Target, the (S)-ureidoglycine aminohydrolase cupin domain-containing protein from Rhizobiaceae: MSLLIKFDQSKLGTPVTRKCDPEKLVEGDPTYSTWAFEDARNGEVITGIWEATPGSNHSIKGEKFEFCHLLEGVIELTEQGQEPRIFRKGDSFMMKPGYVGIWKTIETVRKIYVIVG

Starting minibinder: NEDEDDWKEDFGSGSPKLTKLEILSFLKRAKRQGDKEMARLFLNLVRDIYKKVPTEKSKRKYEFAKKLFKKYFE

Folding the sequences together gives this model.
């Protein structure tokens, strides 16, 4: 029982796959895939790998904090009231509590995520 | 009329549903911070979503957001 966990892409199983609900959809017809990894602190911290095909959705964090590291792809993030910013493979960023914006997947994106809250 | 999924957490930045839990979480945070302007902008977003996707569910979410805004800031 190891406490050291690798996010090993070569051993991913079947993801949970979902479509974007109309209320969250901004553009396109993206499909989302999630590989849930470890959680901690009784579910307060969740981690995994996530993938999205091209399309845009509303992103709302409320009380949640989310760290992202991009493994593949290209996205454009537009925080409410601000100019769009491009993120690519190898980039890392975080969306702090209170964040509202639009997540646009330009090229199929895959990320490691850590969500707290 | 009530959807249990409205009170479940979503995963990742690609969270596929707008939920009452998200609306509550956001407006409660805005109230705690005394940020009426941010709450107003968010309420306008929920309204715009309802106008674009005018379903019974989206209407109830907009009405829920309006009721919370009034309770917290009026």
């Amino acid at each position: 029982m190891s406490l050291l966990i690798k996010f090993d892409q070569s051993k991913l199983g079947t993801p949970v796959t979902r479509k974007c609900d109309p209320e969250k959809l901004v553009e396109g017809d993206p499909t989302y895939s999630t590989w849930a990894f470890e959680d901690a602190r009784n579910g307060e911290v969740i981690t995994g790998i996530w993938e999205a095909t091209p399309g845009s959705n509303h992103s709302i964090k409320g009380e949640k904090f989310e760290f992202c590291h991009l493994l593949e792809g290209v996205i454009e993030l537009t925080e409410q009231g601000q100019e769009p910013r491009i993120f690519r493979k190898g980039d890392s960023f975080m969306m702090k509590p209170g964040y509202v914006g639009i997540w646009k997947t330009i090229e199929t994106v895959r990320k490691i995520y850590v969500i707290v809250g | 009329n009530e959807d249990e999924d409205d009170w479940k957490e979503d995963f990742g930045s690609g969270s596929p549903k707008l939920t009452k839990l998200e609306i509550l979480s956001f407006l409660k945070r805005a109230k705690r911070q005394g940020d009426k302007e941010m709450a107003r902008l968010f309420l306008n977003l929920v309204r715009d979503i309802y106008k674009k996707v005018p379903t019974e569910k989206s209407k109830r979410k907009y009405e829920f957001a309006k009721k919370l805004f009034k309770k917290y800031f009026e």

All structures and binding effects described here are predicted by computation, and none has been measured.

## Variant 1: positions 10 and 11

D10->E/F11->P, in a binder loop, is predicted to improve binding over the starting design. The longer E10 keeps the salt bridge to target R18 and also rests against that residue. Position 11 makes no steady contact before or after, though proline may stiffen the loop. Either mutation could be responsible, and both pass into the current lead.

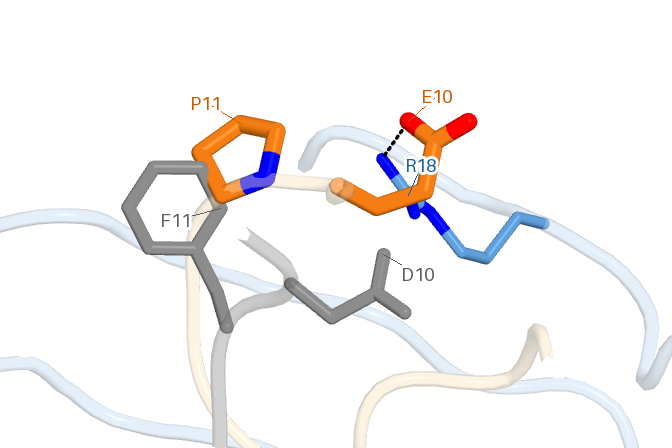
D10->E/F11->P near target R18, with the old binder laid onto the new pose, old side chains in gray, new ones in orange and target residues in blue. Here and below, any dashes link polar atoms that lie close in one sampled model; a bond that most other predictions lack is treated as absent in the text.

## Variant 2: positions 17, 41 and 58

K17->I/L41->M/S58->N is predicted to be strongly deleterious. In the current lead, K17 lies against target D21, L41 grazes target Q80, and the S58 backbone hydrogen-bonds to target E23. The variant cannot be placed reliably on the target, so contacts cannot identify the cause.

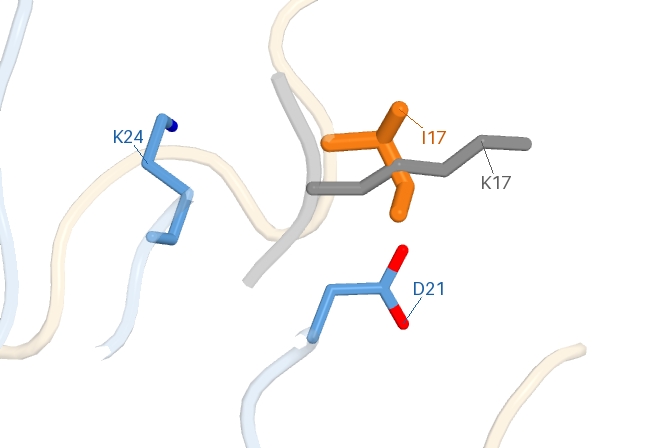
K17->I, overlaid on the earlier pose beside target D21 and K24.

## Variant 3: positions 10, 42 and 49

E10->K/F42->H/I49->Y is predicted to impair binding severely. No dependable binding mode emerges. Lysine may repel target R18, the former partner of E10, while the two helix 3 mutations may disturb packing against target I60, E23 and H58.

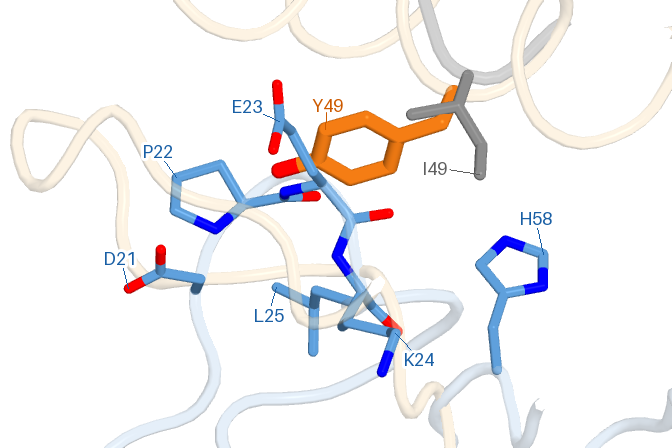
I49->Y, overlaid on the earlier pose near target P22, E23 and H58.

## Variant 4: positions 9, 13 and 42

The prediction for E9->S/S13->T/F42->L is strongly deleterious. Binder S13 hydrogen-bonds to target E66 and K111 and touches Y113. Threonine loses these contacts despite keeping a hydroxyl, perhaps because its methyl group fits poorly. However, S9 also trades a salt bridge to target K64 for a hydrogen bond, and L42 loses target I60, so the cause may be shared.

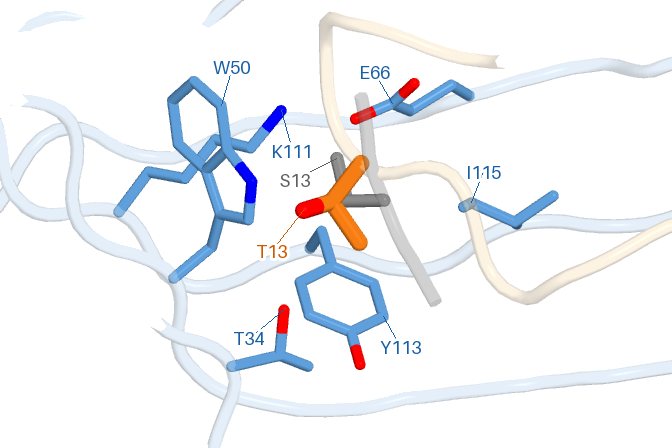
S13->T among target W50, E66, K111 and Y113.

## Variant 5: positions 32, 42 and 49

R32->A/F42->M/I49->S is predicted to impair binding greatly. Alanine removes the salt bridge from helix 2 to target E63, while M42 still meets target I60. S49 hydrogen-bonds to the backbone of target E23 but loses H58, and binder V53 no longer touches E23. The added contacts apparently cannot offset these losses.

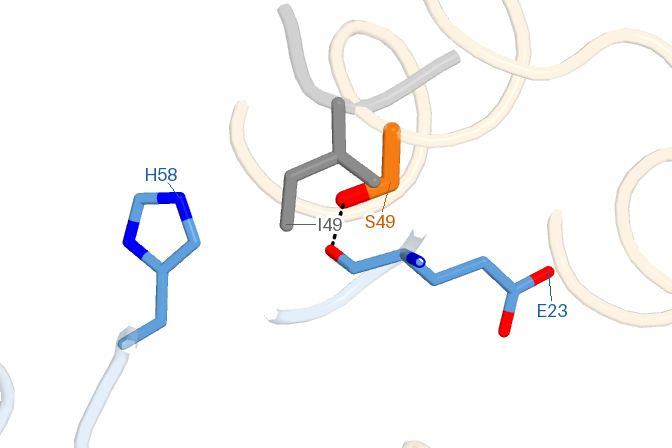
I49->S beside target E23 and H58.

## Variant 6: positions 16, 18 and 42

A strongly deleterious effect is predicted for P16->D/L18->N/F42->L. The mutations replace residues that lie against target Y32, K24 and I60, respectively. Exchanging a rigid proline and a leucine for polar residues may unsettle the loop, but the modelled complex is too uncertain to confirm this.

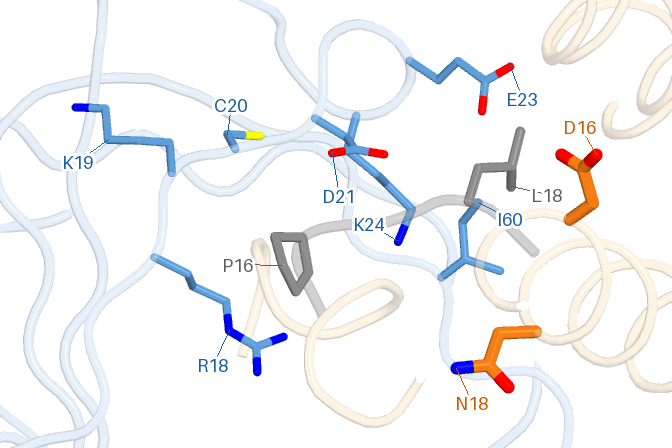
P16->D/L18->N, overlaid on the earlier pose near target D21, K24 and I60.

## Variant 7: positions 15 and 29

S15->W/R29->V is predicted to impair binding sharply. With no credible docked structure, the explanation is tentative. Tryptophan may crowd the loop where its backbone bonds to target K24. In helix 2, valine lacks the reach and charge with which arginine engages target P97 and E63.

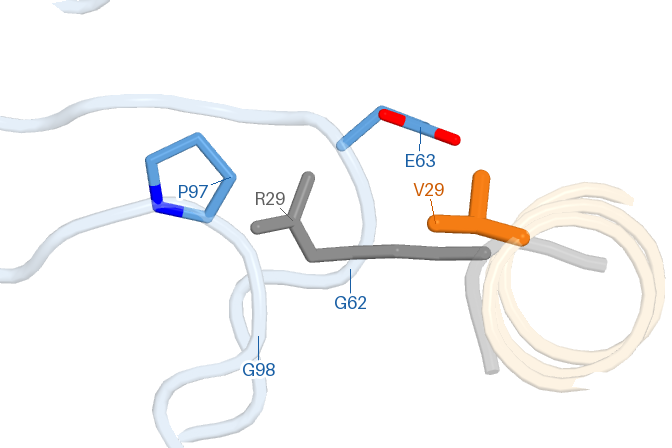
R29->V, overlaid on the earlier pose near target E63 and P97.

## Variant 8: position 18

L18->R alone is predicted to be strongly deleterious. This loop leucine rests against target K24, so arginine plausibly brings two positive charges together, although the variant has no reliable placement. The sensitivity of this position suggests that L18->N may have contributed in variant 6.

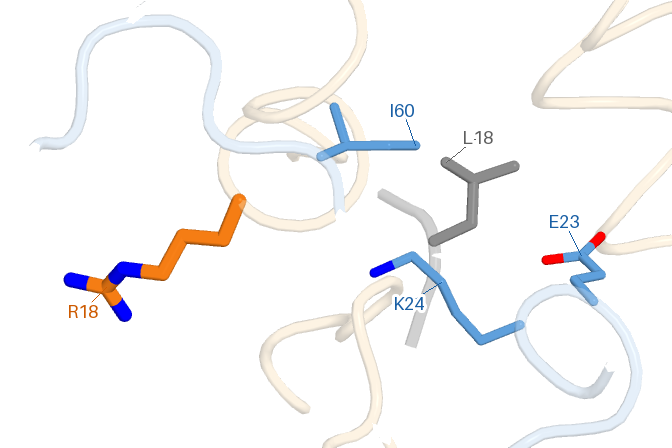
L18->R, overlaid on the earlier pose beside target E23, K24 and I60.

## Variant 9: position 14

G14->Q is predicted to be beneficial. The loop glycine only brushes target W50, whereas glutamine lies against target W50 and W103 and hydrogen-bonds to N57 and S59. It appears to fill vacant space, offering methylene groups to the aromatic rings and an amide to the polar residues. Q14 joins the current lead.

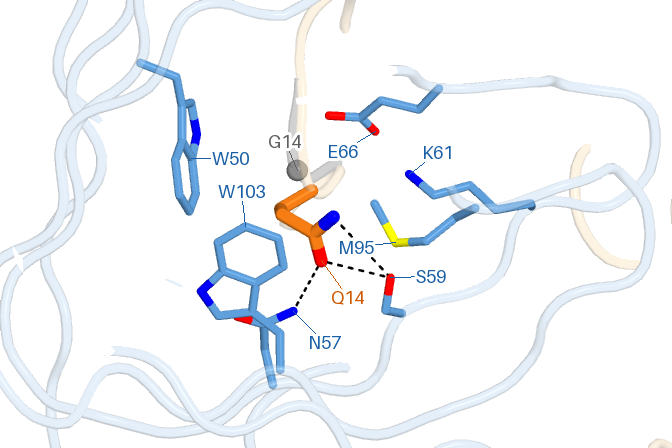
G14->Q among target W50, N57, S59 and W103.

## Variant 10: position 26

F26->Q, in helix 2, is predicted to impair binding severely. Phenylalanine covers target G62, G98 and V100. Glutamine keeps V100 and bonds to the G98 backbone, but the binder shifts, separating its E10 from target R18 and its S13 from target W50. In this setting, the ring seems to hold the binder in position.

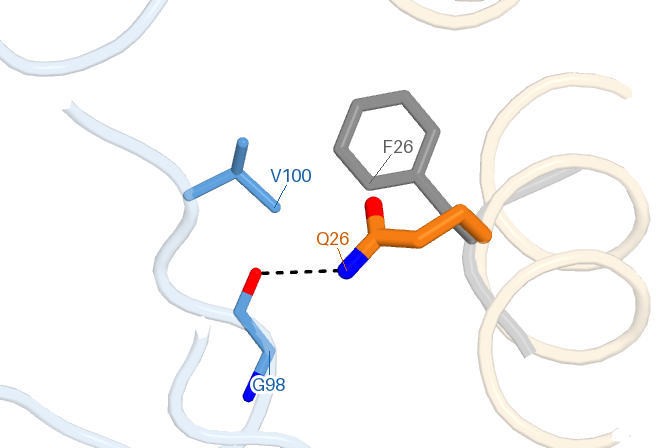
F26->Q near target G98 and V100, with the old binder laid onto the new pose.

## Variant 11: positions 10 and 42

E10->Y/F42->H is predicted to be deleterious. Tyrosine touches target R18 but cannot form a salt bridge, and histidine offers target I60 a more polar ring. Both partners remain in contact, yet the chemistry probably suits them less well.

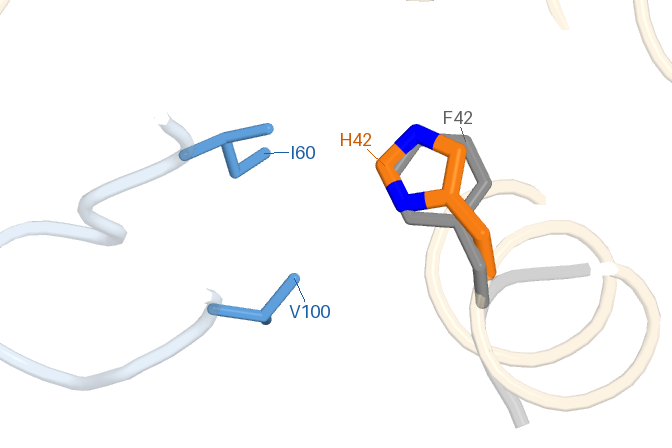
F42->H beside target I60 and V100.

## Variant 12: positions 10 and 45

E10->Q/L45->K is predicted to impair binding greatly. Uncharged Q10 loses its hold on target R18. K45 in helix 3 reaches target H58 but introduces charge near the hydrophobic I60 and V100. Either change could be costly.

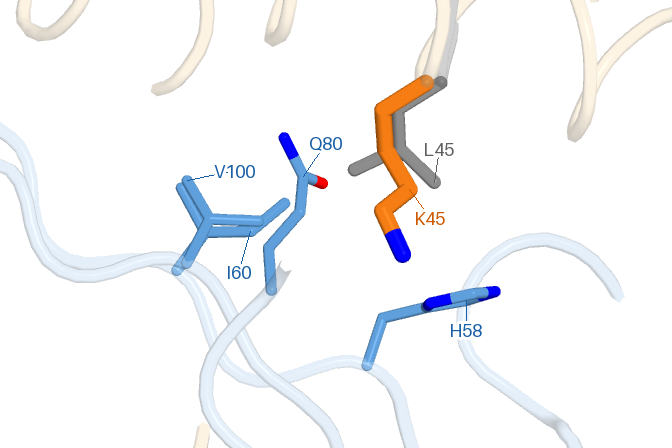
L45->K near target H58, I60 and V100.

## Variant 13: position 28

K28->R is predicted to be neutral. Neither side chain makes a lasting target contact from this helix 2 position, and the charge is conserved. The current lead keeps K28.

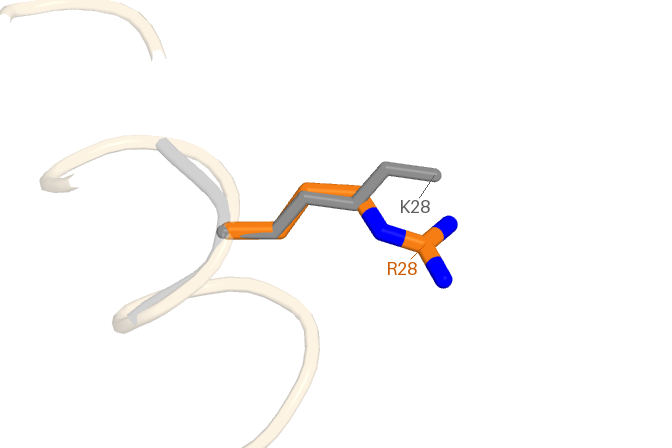
K28->R, with no target residue close enough to draw.

## Variant 14: positions 41 and 61

For L41->K/K61->E, the prediction is strongly deleterious. In helix 4, a salt bridge to target E23 gives way to neighbouring negative charges, a likely source of repulsion. Binder K57 now pairs with E23, and K41 meets target Q80, but these gains seem insufficient.

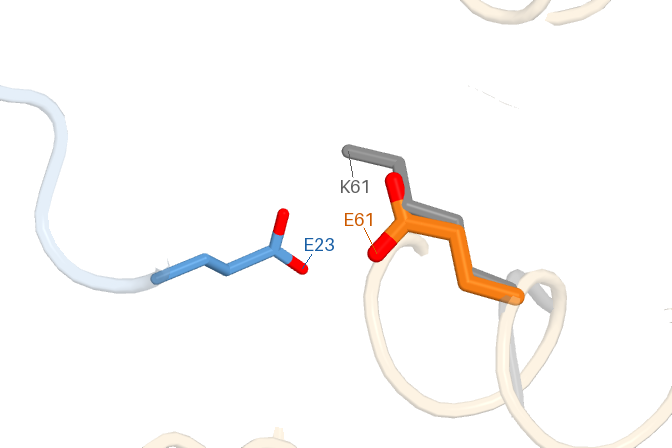
K61->E beside target E23.

## Variant 15: positions 15, 26 and 29

S15->G/F26->Q/R29->Y is predicted to improve binding. G15 preserves the backbone bond to target K24. Q26 hydrogen-bonds to the backbones of target G62 and G98 and touches I60 and V100, while Y29 spreads across target G62, E63, P97 and G98.

Because F26->Q alone is strongly deleterious in the predictions, its companions matter. Tyrosine may supply the aromatic packing lost at position 26, and glycine may ease the loop, but their effects are not separated. All three mutations enter the current lead.

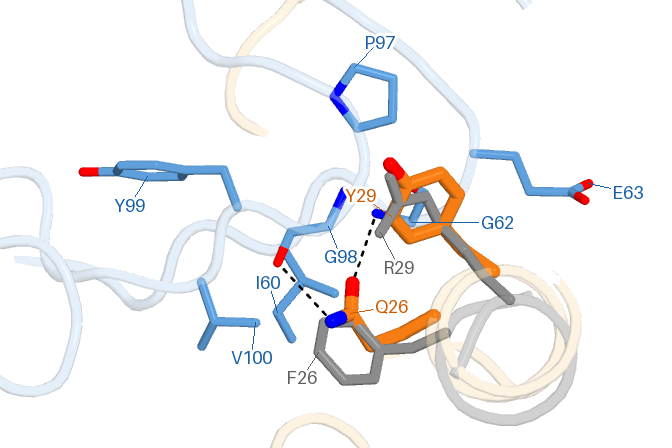
F26->Q/R29->Y among target I60, G62, E63, P97, G98 and V100.

## Variant 16: positions 18, 28 and 49

L18->M/K28->R/I49->S is predicted to impair binding. M18 exchanges target K24 for I60, and R28 gains a salt bridge to target E63. As in variant 5, S49 loses target H58, while binder V53 and S58 lose contacts with target E23. The repetition makes I49->S a likely contributor.

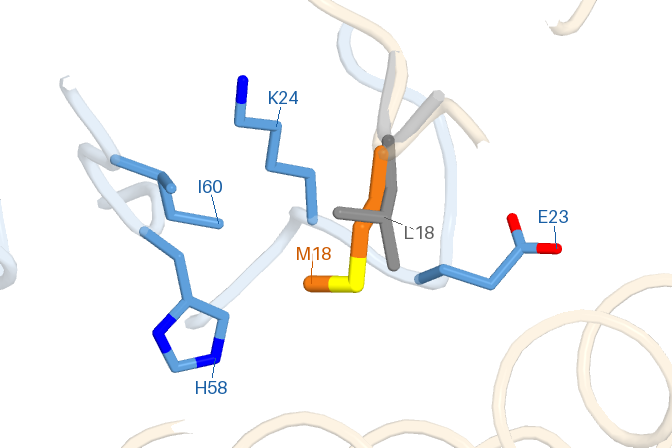
L18->M near target E23, K24 and I60.

## Variant 17: positions 9 and 57

The predicted effect of E9->M/K57->A is neutral. Methionine gives up the loop's salt bridge to target K64, suggesting that this pair contributes little, and position 57 only skims the target either way. Neither mutation is kept.

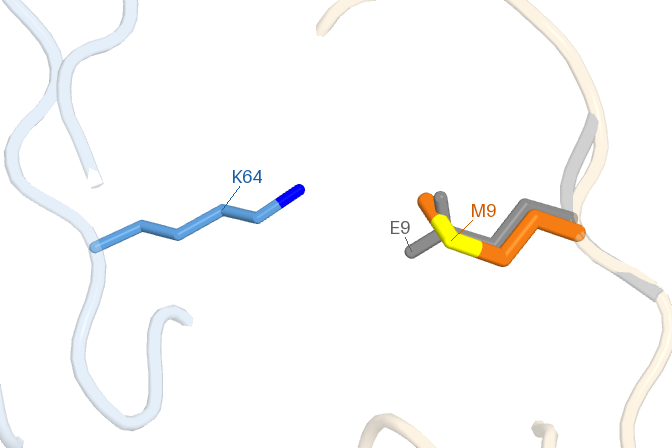
E9->M beside target K64.

## The resulting design

Variant 15 is the best overall. It carries D10->E/F11->P/G14->Q/S15->G/F26->Q/R29->Y, a combination predicted to improve binding greatly over the start.

Final sequence: NEDEDDWKEEPGSQGPKLTKLEILSQLKYAKRQGDKEMARLFLNLVRDIYKKVPTEKSKRKYEFAKKLFKKYFE

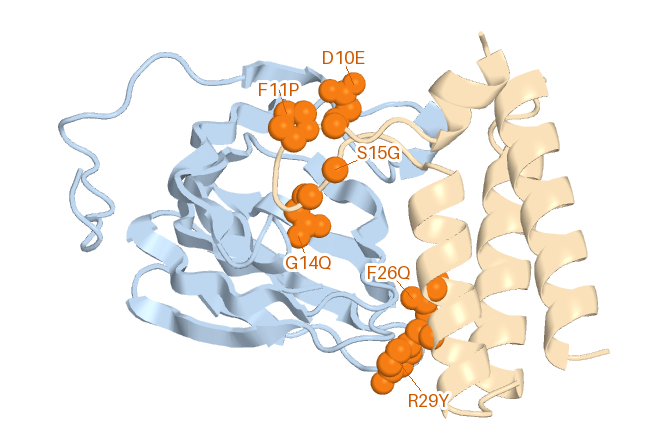
The final complex, with the target pale blue, the binder pale orange and side chains that differ from the start as orange spheres.

In the binder's loop, the predictions favor glutamate at 10 for target R18, a small serine at 13 for target E66 and K111, and glutamine at 14 against target W50 and W103. They also favor a small residue at 15, proline at 16 and leucine at 18 beside target K24. Of these, only positions 14 and 18 are tested individually.

In the helices, they favor glutamine at 26 accompanied by tyrosine at 29 over target G62 and G98, bulky hydrophobic residues at 42 and 49 for target I60 and H58, and positive charges at 32 and 61 for target E63 and E23. They argue against placing like charges beside target R18, E23 or K24, adding bulk at binder positions 13 or 15, shrinking position 49, and removing the ring at 26 without compensating changes.